Reshaping a minibinder at its interface, substitution by substitution

The surface covered by this 75-residue minibinder is a patch of nonpolar side chains and exposed backbone, bordered by charged residues. It belongs to an archaeal 6-hydroxymethyl-7,8-dihydropterin pyrophosphokinase. All structures here are computed rather than measured, as is every verdict on whether a substitution strengthens binding, weakens it or leaves it alone.

Target sequence: MKGSSISYSEWEKIYKSILADFGFSEEEDVKSAKVLDRILSDKDTEKIITKIGSLIKGKDVIVFGAGDSVCRSITRFRGFVELSTKISADGATSALLEEGIVPDIVVTDLDGDIDDIMLANNMGSIVVLHAHGDNIEKINLLASKFDRVVGTTQTNPSMFRNLLNFGGFTDGDRAVFLARHFKPRRIYLAGFDFDGKIGKYSFTSERKVSLKLKKLEWCRRLLAGIDGLTFL

Starting binder: MARFRLDRLLLQPADVRESEVDATYPFRVSWLNPEGEVEIEGTILRVGDRYYLQKGDRTAALHPRMLPFFREALR

Folding the sequences together gives this model.
Amino acid sequence: MKGSSISYSEWEKIYKSILADFGFSEEEDVKSAKVLDRILSDKDTEKIITKIGSLIKGKDVIVFGAGDSVCRSITRFRGFVELSTKISADGATSALLEEGIVPDIVVTDLDGDIDDIMLANNMGSIVVLHAHGDNIEKINLLASKFDRVVGTTQTNPSMFRNLLNFGGFTDGDRAVFLARHFKPRRIYLAGFDFDGKIGKYSFTSERKVSLKLKKLEWCRRLLAGIDGLTFL
Amino acid sequence: MARFRLDRLLLQPADVRESEVDATYPFRVSWLNPEGEVEIEGTILRVGDRYYLQKGDRTAALHPRMLPFFREALR
């Protein structure tokens, strides 16, 4: 079952612009997605998606990005965080675990701290695992080790039995598009810092800093098109 | 309270002799996950700067990232 609230034809125009901007290959994205689709064939994707929907629909949802402000937001709003549905994007998972909090949903392309993502999954978190051209090796090595996992792609989801496309590009904005799809009461953002700096929970090499900043700008642009977001 | 399989956290089995243990910490800790509140209990063993989870006859190395969940028990 496909869970996208944005049609692929609408998303495709944005996707093609991203591919052009970064020099990414759609063919490599499809190749990665095919690998993930195969690995996830023995998971009950529909059951897990139904659970994701029940965690989000009509609820207050906080999406955590990996910006430096994330820890201050968790501390400042601790009670609200504990009561809300928590979606962590990749490296933000580490920030929640450091505070003794398990996210409900982890959105990742396996670019964050893998041990933290696996720990969260082992403690009950649902993992939404994204396939793209740059993570085929990690998918082959790691995807089968998750419980409660569903897969996503930026490509046409109709080509796959087990993958979804909610829209979005970076882990952070994909998490917001995921939340929006399931019609929450309200979406709150923590750790979305658009000040041109890379946060300590963004696990990246020095050589990739300029790429991360470029991705952060795409995240800002995509989220600017979404009404009703509250920044914590 | 839903029963949580503690073995999902016992990732690196370890043999720890009582003579090596510097301190023990009984624990009862909880967290929320998609299925509700989970509560676990057992004993943490300290050996130098390392911690181990013990439940019954099973002992495993405690991943350092788990320590925030045991702040109360370790104080």
């Amino acid at each position: 079952m496909k869970g996208s609230s944005i049609s692929y034809s609408e998303w495709e125009k944005i996707y093609k612009s991203i591919l052009a901007d970064f020099g990414f290959s759609e063919e490599e994205d499809v190749k990665s997605a095919k690998v993930l689709d195969r690995i996830l064939s023995d998971k009950d994707t529909e059951k897990i998606i139904t659970k994701i929907g029940s965690l989000i629909k009509g609820k207050d949802v906080i999406v955590f990005g990996a910006g430096d402000s994330v820890c201050r937001s968790i501390t400042r709003f601790r009670g609200f965080v504990e009561l809300s549905t928590k979606i962590s994007a990749d490296g933000a998972t580490s920030a929640l675990l450091e505070e003794g909090i398990v996210p409900d949903i982890v959105v990742t392309d396996l670019d964050g701290d893998i041990d933290d993502i696996m720990l969260a999954n082992n403690m009950g978190s649902i993992v939404v695992l994204h396939a793209h051209g740059d993570n085929i090796e990690k998918i082959n090595l790691l995807a089968s080790k998750f419980d409660r996992v569903v897969g996503t792609t930026q490509t046409n989801p109709s080509m796959f039995r087990n993958l979804l496309n909610f829209g979005g590009f970076t882990d952070g904005d994909r998490a917001v598009f995921l939340a929006r799809h399931f019609k929450p009461r309200r979406i709150y953002l923590a750790g979305f810092d658009f000040d041109g700096k890379i946060g300590k929970y963004s696990f990246t090499s020095e050589r990739k800093v300029s790429l991360k900043l470029k991705k952060l700008e795409w995240c800002r642009r995509l989220l600017a098109g979404i009404d009703g977001l509250t920044f914590l | 309270m839903a029963r949580f399989r503690l073995d999902r956290l016992l990732l690196q089995p370890a043999d720890v002799r009582e003579s090596e243990v510097d301190a023990t910490y009984p624990f009862r800790v909880s967290w929320l996950n998609p299925e509700g509140e989970v509560e676990i209990e057992g004993t943490i063993l300290r050996v130098g700067d390392r911690y181990y989870l013990q439940k019954g006859d099973r002992t495993a190395a405690l991943h350092p990232r788990m320590l925030p969940f045991f702040r109360e028990a370790l104080r």

The binder's W31, M66 and F69 gather around target M123, with target L97, V102 and L119 extending the nonpolar patch. At one edge, binder R65 pairs with target E98 and D116. At another, the binder loop carrying N33 and P34 lies against target G124.

The first mutant is L32→R, at a position in the binder's first strand that only grazes target E82 and V102. The substitution is predicted to be helpful, and the mutant becomes the incumbent, the best design so far and the one on which further substitutions are made. Arginine grazes the same residues, while binder R8 loses a hydrogen bond to target N122 and binder E35 a salt bridge to target K51. These contacts do not explain the gain.

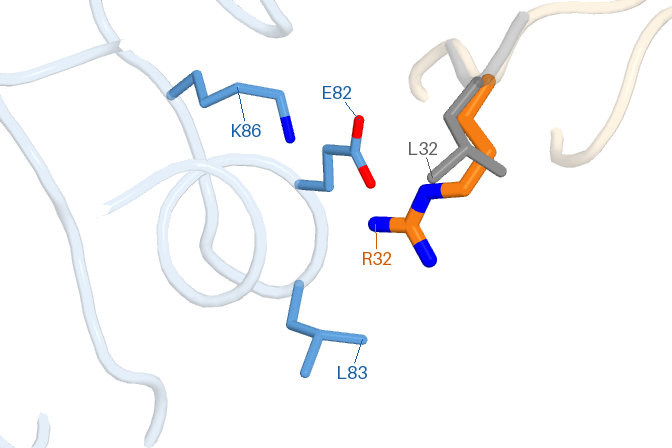
L32→R, with the old side chain in gray, the new one in orange, and target E82, L83 and K86 in blue. The close-ups each come from a single predicted structure, whose polar contacts are dashed; some don't hold up in repeat predictions, and the text doesn't count them.

F69→Y adds a hydroxyl to a ring in the binder's first helix that rests on target L97, G100, I101, V102 and M123. This mutant is expected to be a much weaker binder. Tyrosine hydrogen-bonds to the backbone of G100 and I101 but no longer packs against L97 or I101. Accommodating the hydroxyl probably shifts the ring off its nonpolar seat.

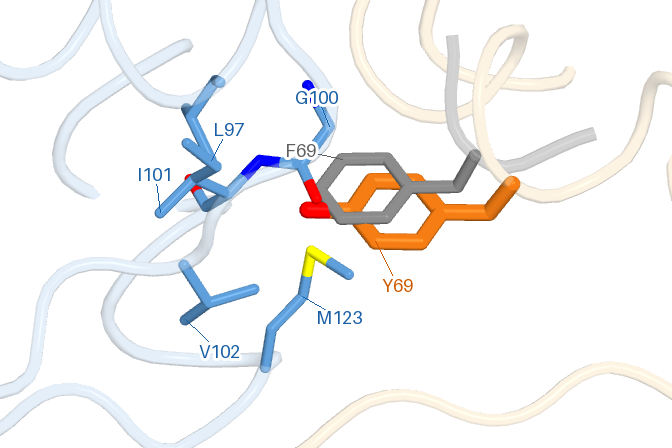
F69→Y among target L97, G100, I101, V102 and M123.

L10→A shortens a binder loop residue that has no lasting contact with the target. The result is superior by the score, so A10 joins R32 in the incumbent. Alanine only brushes target N122, but its neighbor L9 gains a backbone hydrogen bond to that residue, while binder R8 loses its salt bridge to target D147. The smaller side chain may let the loop settle differently.

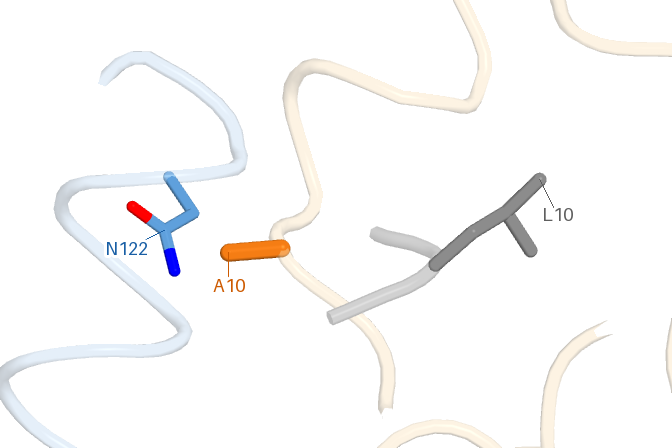
L10→A near target N122, with the old binder laid onto the new pose.

P34→K + H63→Y alters two binder loops. The proline sits against target L55, D104, G124 and I126, its backbone hydrogen-bonded to target K51, and the histidine leans on target L119. The pair is predicted to be very harmful. The binder cannot be placed reliably on the target, so there are no new contacts to interpret, and neither substitution can be singled out.

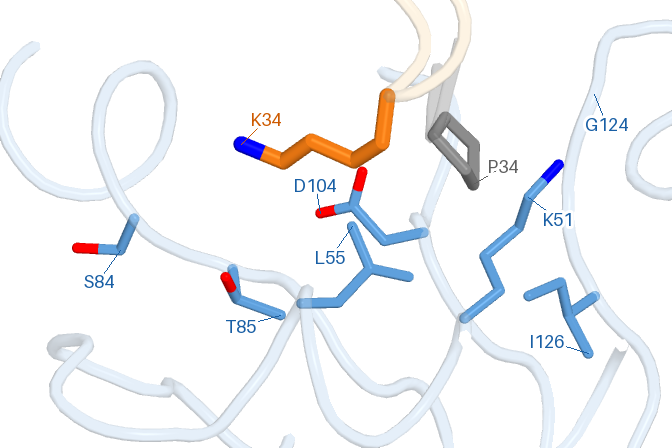
P34→K with target residues including K51, L55, D104, G124 and I126.

H63→R replaces just the histidine that leans on target L119. The mutant is inferior to the incumbent by the score. Arginine keeps that contact and adds a hydrogen bond to the backbone of target D115, but binder F4 and M66 both come away from target M123. The new bond may not repay that combined loosening.

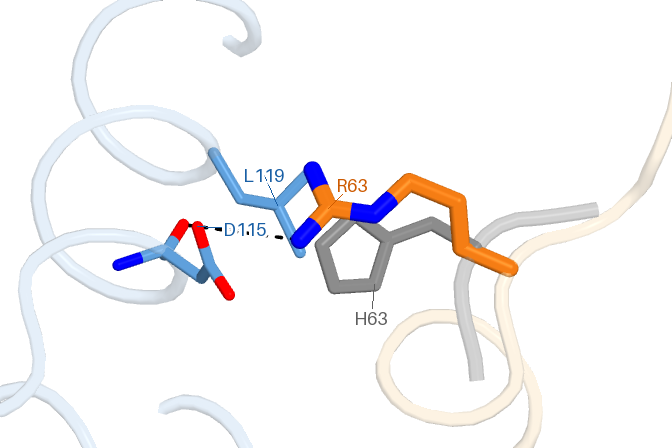
H63→R beside target D115 and L119.

Next comes W31→F + R65→K. The tryptophan, in the binder's first strand, covers target V102 and M123 and hydrogen-bonds to the M123 backbone. The helical arginine lies along target L97, D116 and L119, forming a salt bridge with D116. A weaker binder is expected. Lysine retains the salt bridge and phenylalanine the packing, but phenylalanine has no ring NH to donate a hydrogen bond. That loss is a plausible cause, though this mutant alone cannot separate the substitutions.

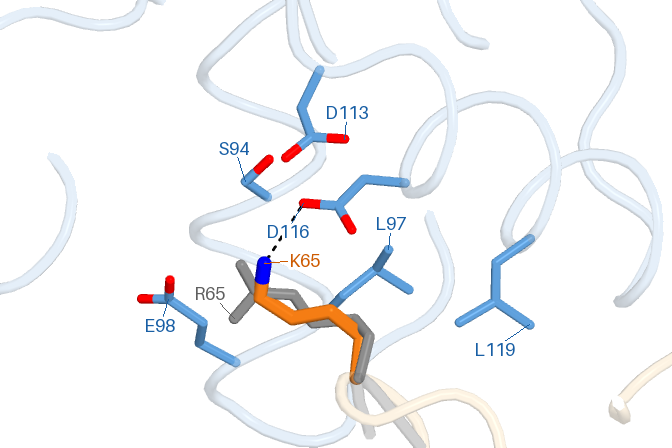
R65→K with target S94, L97, E98, D113, D116 and L119.

F4→Y + M66→G changes a binder loop residue that touches target M123 and a helix residue that touches both L119 and M123. By the score, the mutant is far inferior. Tyrosine finds no stable contact, glycine scarcely reaches L119, and binder H63 loses L119 as well. Glycine removes a nonpolar side chain and tends to destabilize helices, either of which could contribute.

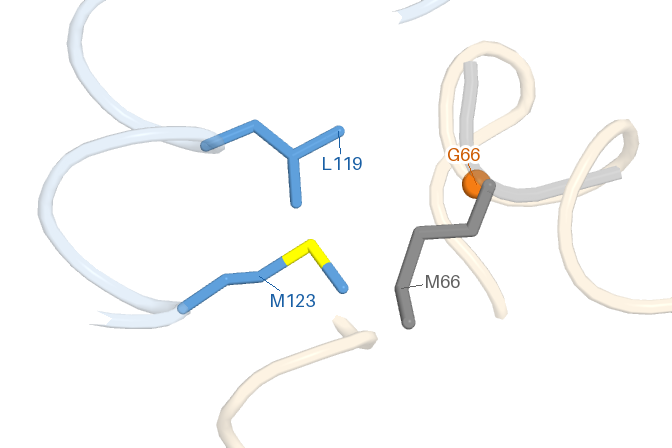
M66→G next to target L119 and M123.

In R8→H + H63→R, the binder's loop arginine starts close to the like charge of target R148, and H63 starts against target L119. The combination is predicted to be harmful. H8 lightly touches target N122 and R63 keeps L119, but binder L9 loses its hydrogen bond and binder M66 leaves target M123. Any relief from charge repulsion seems too small to offset R63.

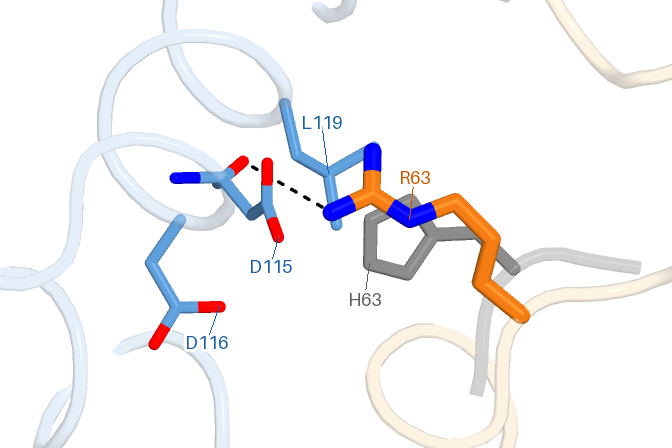
H63→R with target D115, D116 and L119.

F4→V + R65→Q replaces the ring lying on target M123 and the arginine that spans target L97, D116 and L119. Much weaker binding is expected. Valine merely skims target N122. Glutamine hydrogen-bonds to D116 but gives up the salt bridge and both leucines. Lost charge pairing and lost nonpolar contact probably both matter, in unknown shares.

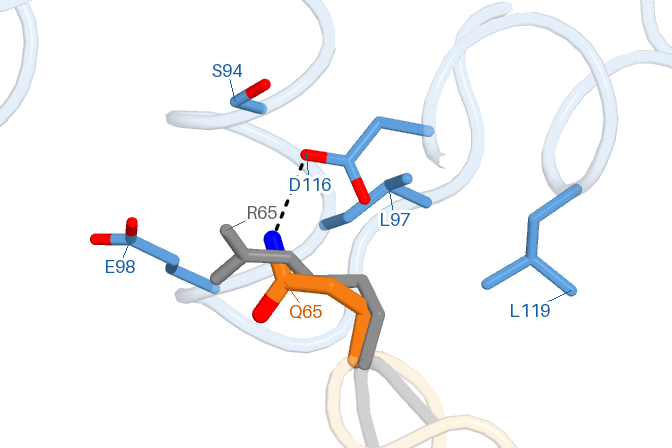
R65→Q among target S94, L97, E98, D116 and L119.

F4→Y + P34→T again varies the ring on target M123, now together with the proline that fits against target L55, D104, G124 and I126. The score rates this mutant far inferior. Tyrosine stays on M123, and threonine keeps most of the proline's contacts while hydrogen-bonding to the G124 backbone, yet binder L9 and M66 both lose M123. Proline's rigid ring may hold the loop in a shape that threonine supports less well.

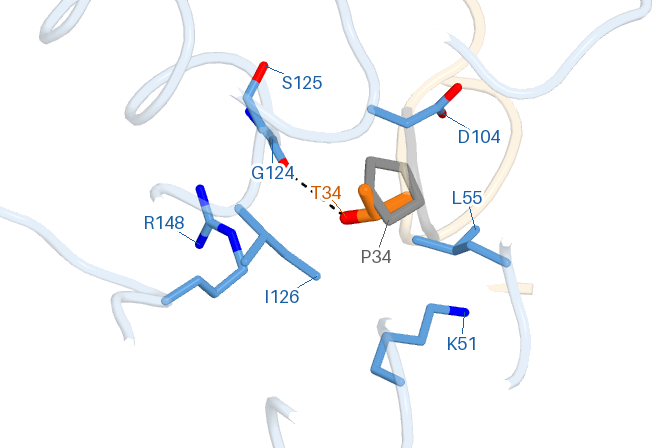
P34→T with target residues including K51, L55, D104, G124 and I126.

R32→F + M66→R exchanges the strand residue that grazes target E82 and V102 and the methionine that covers target L119 and M123. Together they are predicted to be severely harmful. The binder adopts a different pose, with the F32 backbone bonded to target K86, and R66 touching L119 while forming salt bridges with target E98 and D116. A charge at this nonpolar position may pull the binder toward the acidic edge, although F32 could share the responsibility.

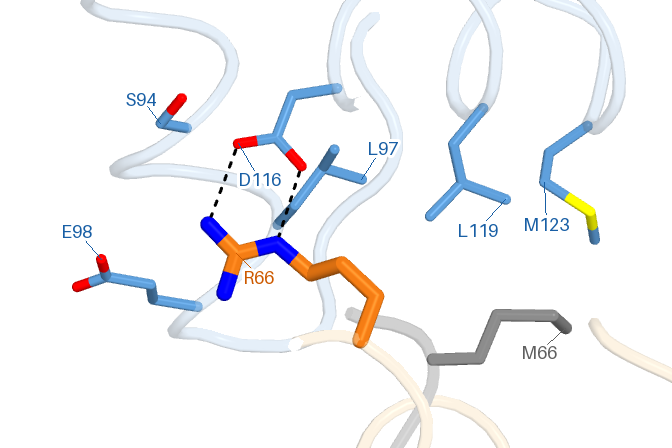
M66→R with target S94, L97, E98, D116, L119 and M123.

F69→M puts a flexible chain in place of the ring seated on target L97, G100, I101, V102 and M123. The expectation is a far weaker binder. Methionine holds G100, V102 and M123 but misses L97 and I101, the same packing that tyrosine loses. The site appears to need the shape of phenylalanine as well as its nonpolar character.

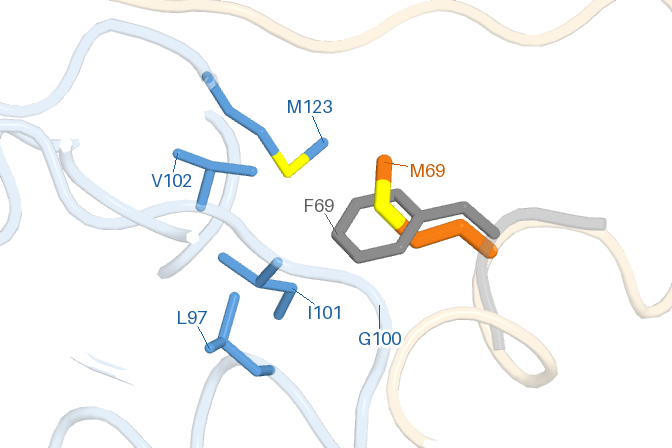
F69→M among target L97, G100, I101, V102 and M123.

H63→R + M66→L changes two binder residues that meet target L119, the methionine also reaching target M123. This pairing is inferior by the score. Leucine preserves both methionine contacts, but arginine only skirts target D115 and L119, binder F4 leaves M123, and binder L9 loses its hydrogen bond. Since H63→R alone fares similarly, leucine need not be the cause.

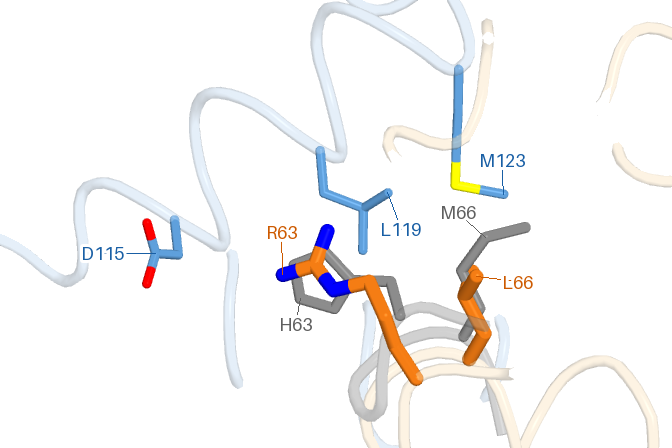
M66→L and H63→R beside target D115, L119 and M123.

R65→K, on its own, replaces the arginine that lies across target L97 and L119 and pairs with D116. It is predicted to be harmless but brings no clear gain, so the incumbent keeps R65. Lysine maintains the salt bridge and the L97 contact, trading L119 for target E98. A long, positive side chain seems sufficient here, which points to W31→F as the costly half of W31→F + R65→K.

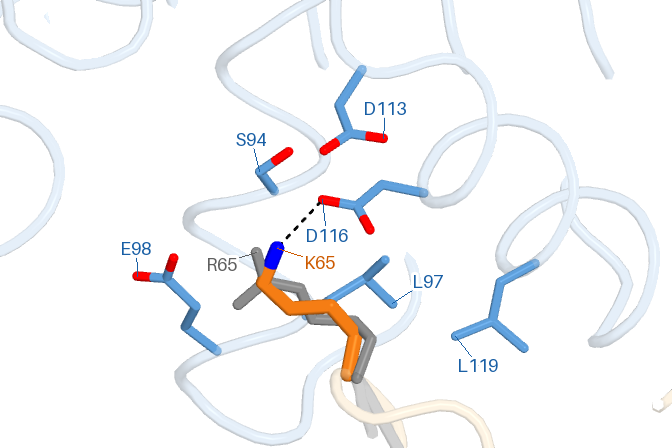
R65→K among target S94, L97, E98, D113, D116 and L119.

F4→Y + H63→R combines substitutions at the binder loop residues resting on target M123 and L119, respectively. This mutant is expected to be a stronger binder and becomes the incumbent. Both contacts persist, and tyrosine adds hydrogen bonds to the backbone of target N122 and G124, although binder M66 loses M123. Because H63→R alone is predicted to be harmful, the gain in this background points to tyrosine. Its bonds are absent when it accompanies G66 or T34, so the benefit probably depends on how the rest of the interface positions it.

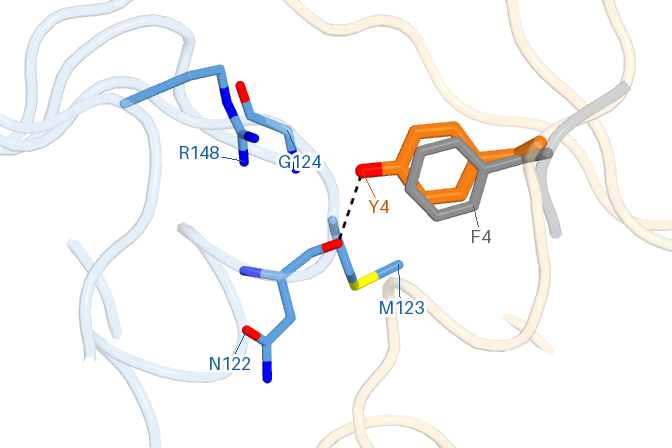
F4→Y with target N122, M123, G124 and R148.

R8→L + P34→A replaces the binder arginine near target R148 and the proline nestled against target L55, D104, G124 and I126. Against the new incumbent, the mutant is far inferior by the score. Leucine makes no persistent contact, and alanine retains only I126 and the backbone bond to target K51. Binder Y4 and L9 also lose their hydrogen bonds to target N122. A smaller, more flexible residue at position 34 is a likely contributor, though its effect is not isolated.

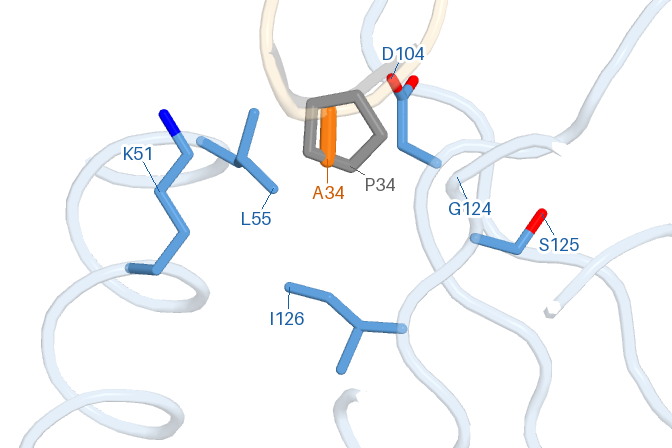
P34→A with target K51, L55, D104, G124, S125 and I126.

The best design overall carries F4→Y + L10→A + L32→R + H63→R. It is far superior to the starting binder by the score, and its interface is modelled with confidence.

Final binder: MARYRLDRLALQPADVRESEVDATYPFRVSWRNPEGEVEIEGTILRVGDRYYLQKGDRTAALRPRMLPFFREALR

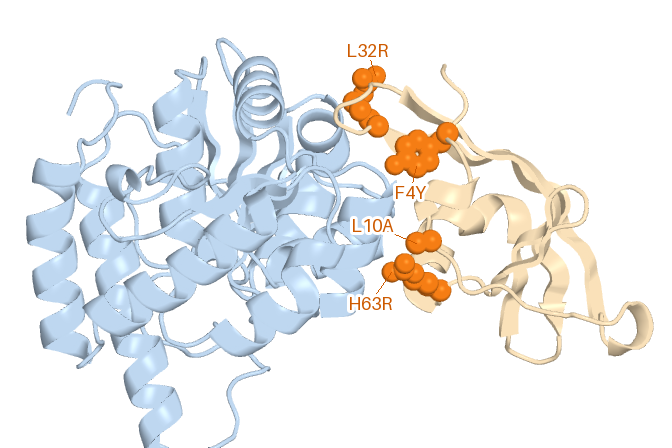
The whole final complex, with the target in pale blue, the binder in pale orange, and side chains that differ from the start as orange spheres.

For this target, the predictions favor a binder that covers the nonpolar patch around target V102 and M123 and hydrogen-bonds to the backbone from N122 to G124. On the binder, that means phenylalanine at 69, tryptophan at 31 and, at least alongside R63, tyrosine at 4. Position 65 suits arginine or lysine, facing target D116. Proline at 34 and a sizeable nonpolar residue at 66 also appear favored, though that evidence comes from paired substitutions. At the periphery, alanine at 10 and arginine at 32 are each preferred to leucine.

The predictions disfavor tyrosine or methionine at binder position 69, phenylalanine at 31, and arginine at 63 without Y4. They also suggest caution in replacing P34, removing the charge at 65, or placing glycine or arginine at 66. A new hydrogen bond or salt bridge tends to be favored only when most of the nonpolar packing around it survives.